# Replacements in a nanobody against RelE

Our target was the bacterial mRNA interferase RelE: MSWDVKYLPEALEDLRKQDGSQKILIRKAIQKVCKNPLPENEGGYGKLLGNKNSTNLSGFLKIKLRGAGLRIVYQLIRHNDNMLIVVIGAREDDEVYEAAQKRITKHDL

We started from this nanobody, numbered sequentially along its chain: QVQLQESGGGLVQAGGSLRLSCAASGGTSTIYAMAWFRQAPGKAREFAAGIRWSGGSTDYEDSVKGRFTISRDNAKNTMYLQMNSLKPEDTAVYYCAANVGVLLGPANRERAYDYWGKGTQVTVSS

Nothing here was measured; every structure and every effect on binding was predicted by a model.

## N99I

It was through N99I that the binder was first modified, and its predicted affinity rose sharply. In CDR3, Asn99 had only grazed the target's Lys6, whereas isoleucine packed against it. Remember that lysine has a long hydrocarbon stem beneath its charge, which probably suited a nonpolar neighbour. This design became the current lead.

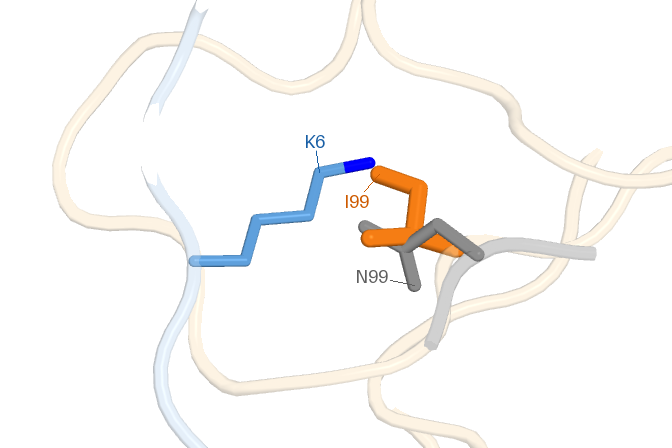
N99I beside target Lys6, with the old side chain in gray, the new one in orange and the target in blue. These views use one predicted model apiece and draw its polar contacts as dashes; the discussion ignores those that don't recur across predictions.

## E110D

What E110D did to predicted binding, relative to the current lead, was reduce it. Neither glutamate nor the shorter aspartate kept up any contact with RelE from this CDR3 position, so the contacts left the loss unexplained. Glu110 stayed.

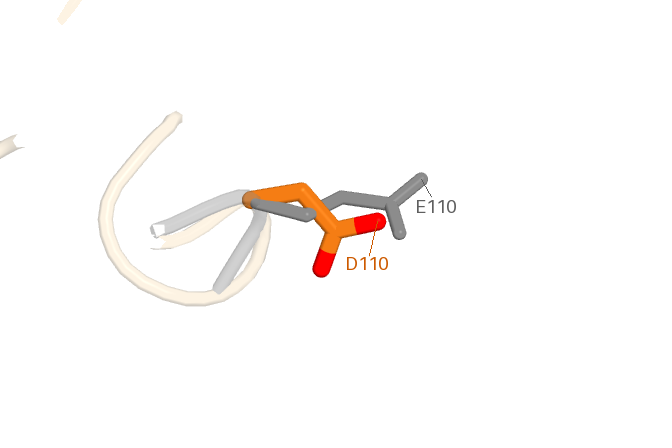
E110D, with no target residue near enough to draw.

## V102I

Once V102I was introduced, the binder was expected to bind about as before. Both versions of this CDR3 residue made a backbone-to-backbone hydrogen bond with target Tyr7 and rested against Pro9 and Leu12. The extra carbon found no new partner, and the lead kept valine.

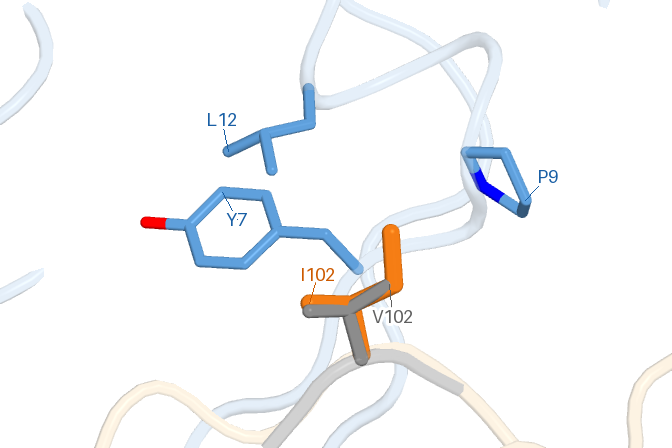
V102I with target Tyr7, Pro9 and Leu12.

## D114L

Next came D114L, predicted to be far looser than the current lead. Asp114, in CDR3, had formed a salt bridge with target Lys6, packed against Ile77, and hydrogen-bonded to Asn80 and, through backbone, to His79. With leucine, no reliable binding pose emerged. Perhaps this spot needed a side chain able to hydrogen-bond. The replacement was dropped.

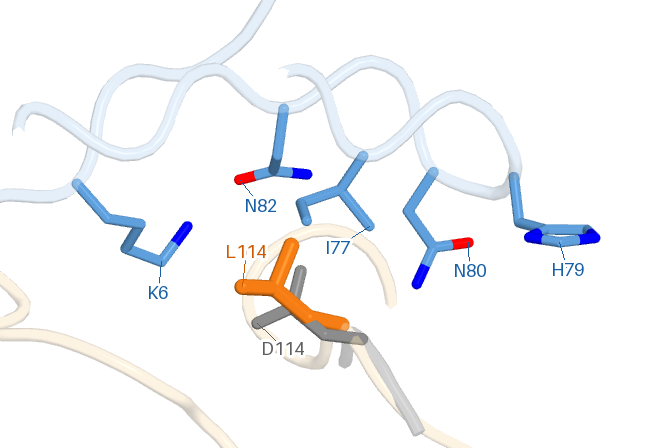
D114L among target Lys6, Ile77, His79, Asn80 and Asn82.

## G55S

With G55S, the binder's modelled hold on the target was essentially unchanged. That fitted a CDR2 position where neither residue had lasting contact with RelE. The lead kept Gly55.

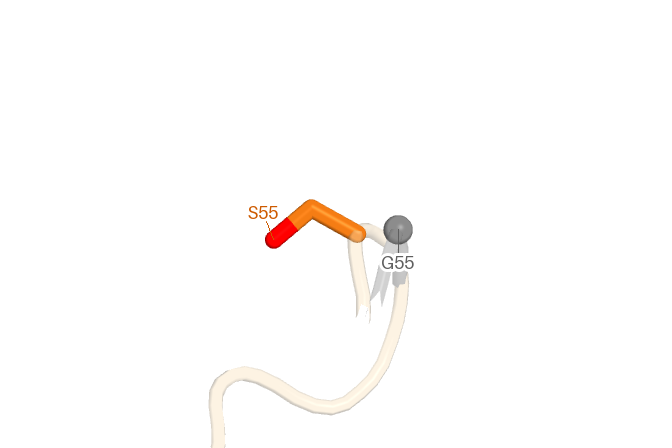
G55S, with no target residue within drawing range.

## S29H, V100I and V102D

Through S29H, V100I and V102D together, predicted affinity fell steeply. In the lead, Ser29 of CDR1 hydrogen-bonded to target His107. In CDR3, Val100 brushed target Lys6, Ile77 and Leu84, while Val102 lay against target Pro9 and Leu12.

The variant could not be placed with confidence. A charge on that nonpolar patch may have been costly, but no single replacement could be blamed, and none was kept.

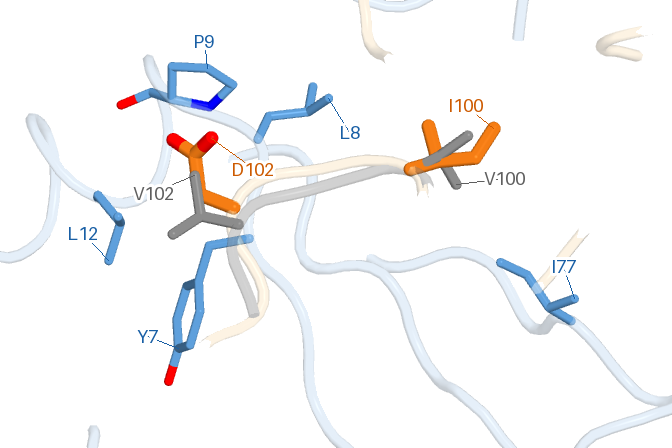
V102D and V100I, laid onto the earlier design's pose, near target Tyr7, Leu8, Pro9, Leu12 and Ile77.

## T30Q

What T30Q did to computed binding was weaken it greatly. Thr30, in CDR1, had leaned on target His107; with glutamine, the pose became uncertain. A long, flexible polar chain may have been a poor substitute for a compact, branched one. The lead stood.

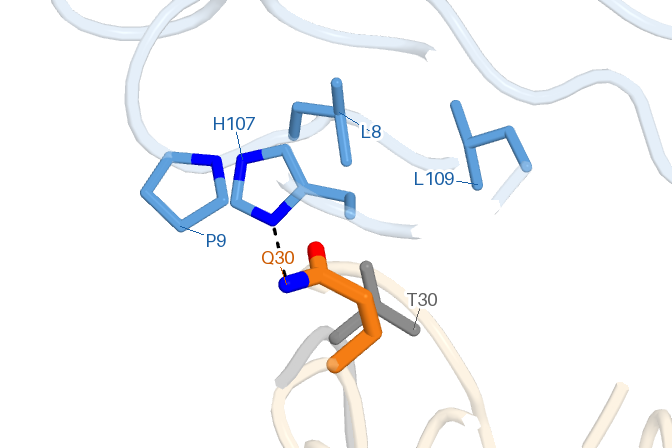
T30Q near target Leu8, Pro9, His107 and Leu109.

## I99E

Once I99E was in place, the binder was predicted to bind much more loosely. You might have expected glutamate to pair with target Lys6, yet no dependable pose appeared. Isoleucine's packing on that lysine seemed to suit this position better than an opposite charge did, and Ile99 remained.

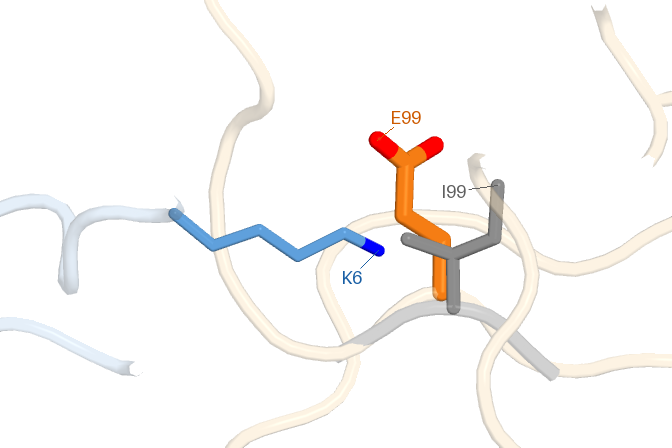
I99E beside target Lys6.

## R111Y

Then came R111Y, modelled as much looser than the current lead. There, CDR3's Arg111 hydrogen-bonded to the backbone of target Ser2 and made a backbone hydrogen bond with Asn80. The tyrosine design had no trustworthy pose, possibly because a rigid ring could not reproduce arginine's reach and charge. Arginine stayed.

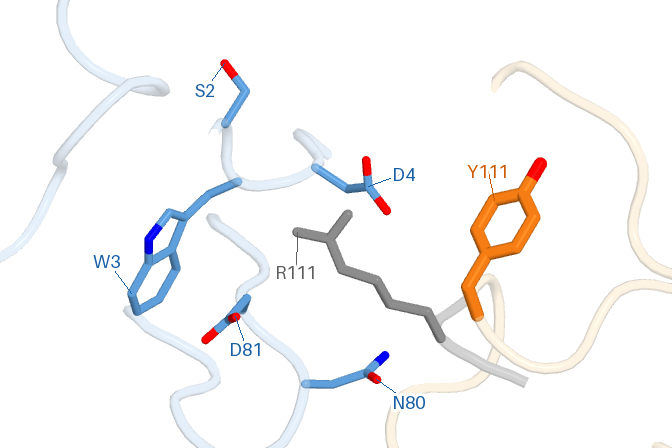
R111Y with target Ser2, Trp3, Asp4, Asn80 and Asp81.

## S54R

With S54R, the binder's predicted hold loosened. Neither serine nor arginine engaged RelE consistently from this part of CDR2, so the contacts offered no explanation. The design was set aside.

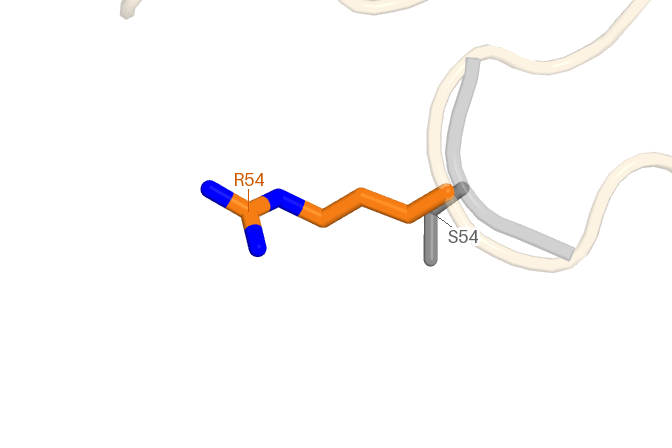
S54R, with no target residue close enough to show.

## T30I, V102I and D114S

It was through T30I, V102I and D114S that the binder changed next, and its computed affinity rose. Ile30 kept threonine's branched shape and its contact with target His107, and also reached the nonpolar Leu8. Ile102 made the same contacts as valine. Ser114 gave up the salt bridge to target Lys6, kept the Ile77 and His79 contacts, and hydrogen-bonded to Asn82 in place of Asn80.

Other binder residues adjusted too. Arg111 gained a salt bridge with target Asp81 and lost its backbone bond to Asn80, while Tyr115 settled against target Ile77 and His79.

V102I alone had been neutral, which pointed toward the other two replacements without separating them. All three went into the new lead.

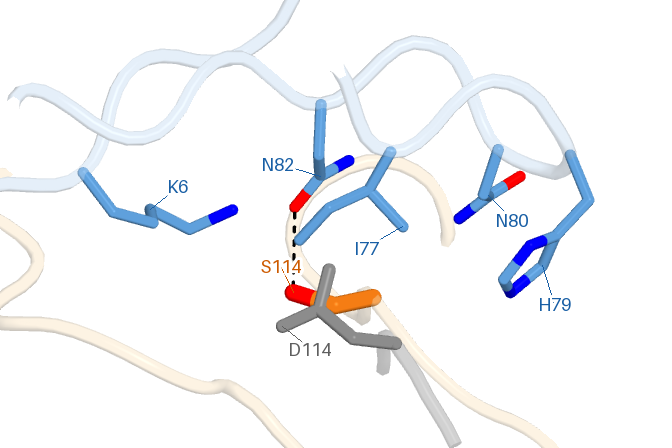
D114S among target Lys6, Ile77, His79, Asn80 and Asn82.

## Y113R

What Y113R did to predicted binding, relative to this new lead, was cut it severely. Tyr113, in CDR3, had made a backbone hydrogen bond with target Asn80, and the variant's pose was unresolved. Arginine has the same backbone, so that contact hardly explained the loss; the ring may have supported the loop's shape. Tyrosine was retained.

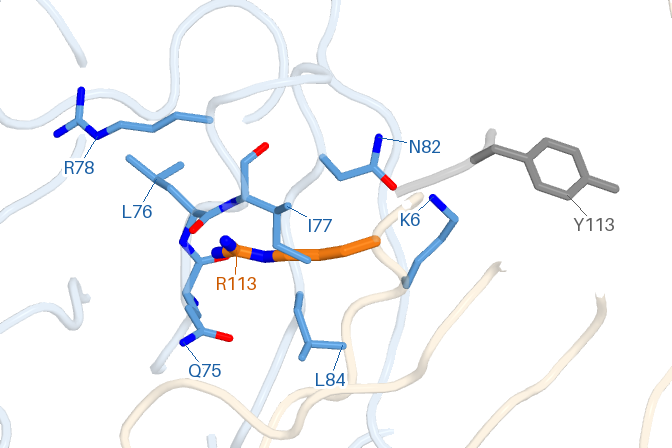
Y113R, laid onto the earlier design's pose, near target residues including Lys6, Gln75, Ile77 and Asn82.

## L103D

Once L103D was made, the binder was expected to bind more tightly. Leu103, in CDR3, had packed against target Lys6. Aspartate preserved that packing and added a salt bridge to it, though it also sat near the like-charged Asp4 of RelE.

Elsewhere in the binder, Ile99 lost its packing on target Lys6, and Arg111 its salt bridge to target Asp81. The new charge pair apparently outweighed these costs, and this design became the current lead.

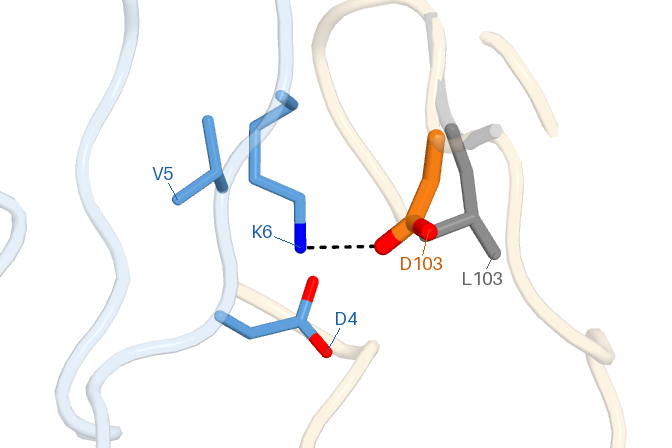
L103D beside target Asp4, Val5 and Lys6.

## G101N

That brought us to G101N, predicted to be far looser than the current lead. Gly101, in CDR3, had only skimmed target Lys6, Tyr7 and Leu84, and asparagine left the binder without a reliable placement. There may have been no room for a side chain, or the loop may have needed glycine's backbone freedom. Glycine stayed.

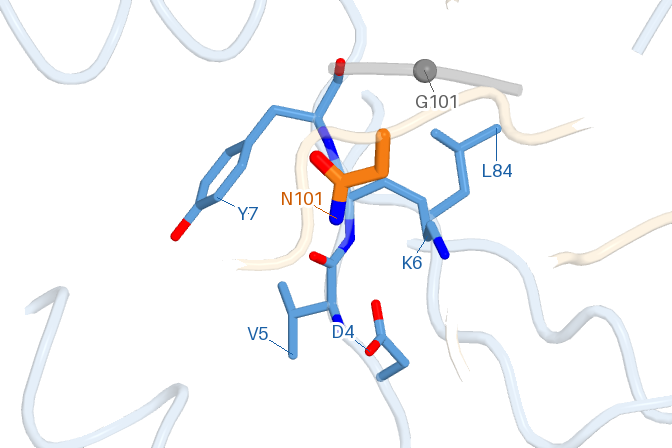
G101N, laid onto the earlier design's pose, near target Asp4, Val5, Lys6, Tyr7 and Leu84.

## G101K, D103S and Y115R

With G101K, D103S and Y115R, the modelled hold loosened drastically. These CDR3 replacements took away the glycine, the charge paired with target Lys6, and the ring resting on target Ile77. They also added positive charge to a loop that faced a lysine. Any of these might explain why no convincing pose was found, and all three were dropped.

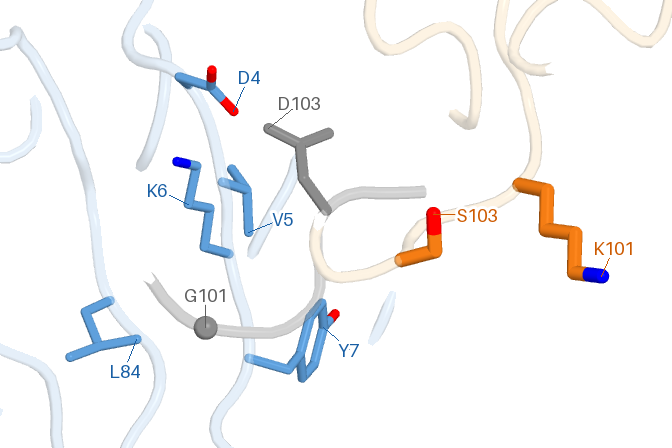
D103S and G101K with target Asp4, Val5, Lys6, Tyr7 and Leu84.

## I102M, R111A and S114D

Through I102M, R111A and S114D, predicted affinity fell a long way. In the lead, Ile102 covered target Pro9 and Leu12, Arg111 engaged target Met1, Ser2 and Asn82, and Ser114 met target Ile77 and Asn82.

The variant's pose was too uncertain to read. Losing arginine was a plausible cause, given R111Y and the aspartate at 114 in earlier leads, but this design did not isolate it. The lead was unchanged.

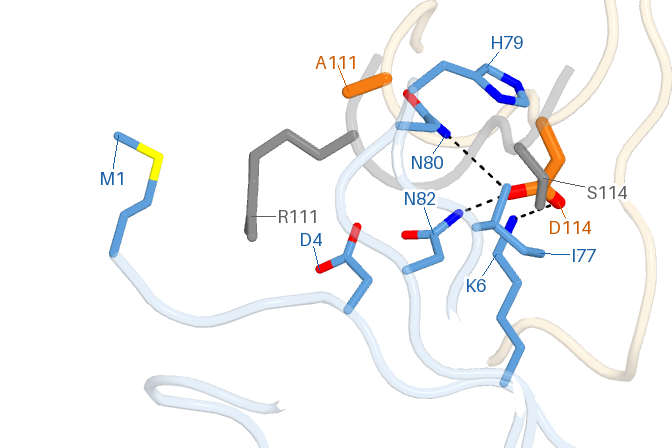
S114D and R111A near target residues including Met1, Asp4, Lys6, Ile77 and Asn82.

## T30I, N99I, V102I, L103D and D114S together

The best design overall carried these five replacements and was predicted to bind far better than the starting nanobody: QVQLQESGGGLVQAGGSLRLSCAASGGTSIIYAMAWFRQAPGKAREFAAGIRWSGGSTDYEDSVKGRFTISRDNAKNTMYLQMNSLKPEDTAVYYCAAIVGIDLGPANRERAYSYWGKGTQVTVSS

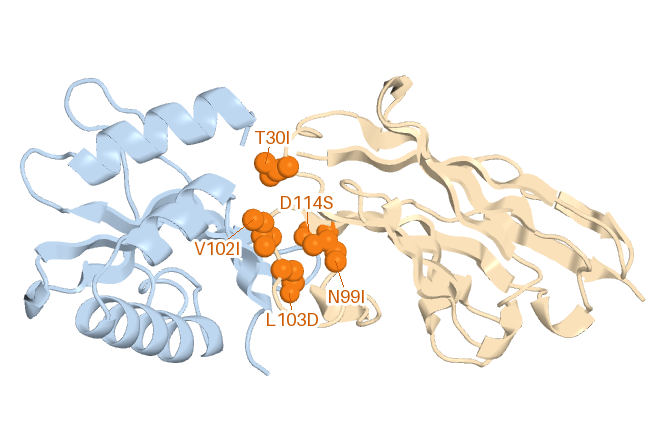
The whole final complex, with RelE in pale blue, the binder in pale orange and the side chains that differ from the start as orange spheres.

So what did RelE want from a binder? In this confidently modelled interface, CDR3 did most of the work. The predictions favored an acid at binder position 103, paired with target Lys6, and a branched nonpolar residue at 102, over target Pro9 and Leu12 with its backbone bonded to Tyr7. They preferred isoleucine to asparagine or glutamate at 99, although its Lys6 contact did not persist.

Further along the loop, Arg109 formed a salt bridge with target Asp4, Arg111 reached the target's first two residues, and Tyr115 lay on target Ile77. Binder residues 110 to 113 made backbone hydrogen bonds with target Lys6, Asn80 and Asn82, and a small polar side chain seemed to suit 114. In CDR1, Ser29 and a branched residue at 30 met target His107.

The predictions disfavored glutamine at 30, glutamate at 99, leucine at 114, and every tested replacement of Gly101, Arg111 or Tyr113. They also went against S54R and E110D, so a position without steady contacts was not necessarily free to change.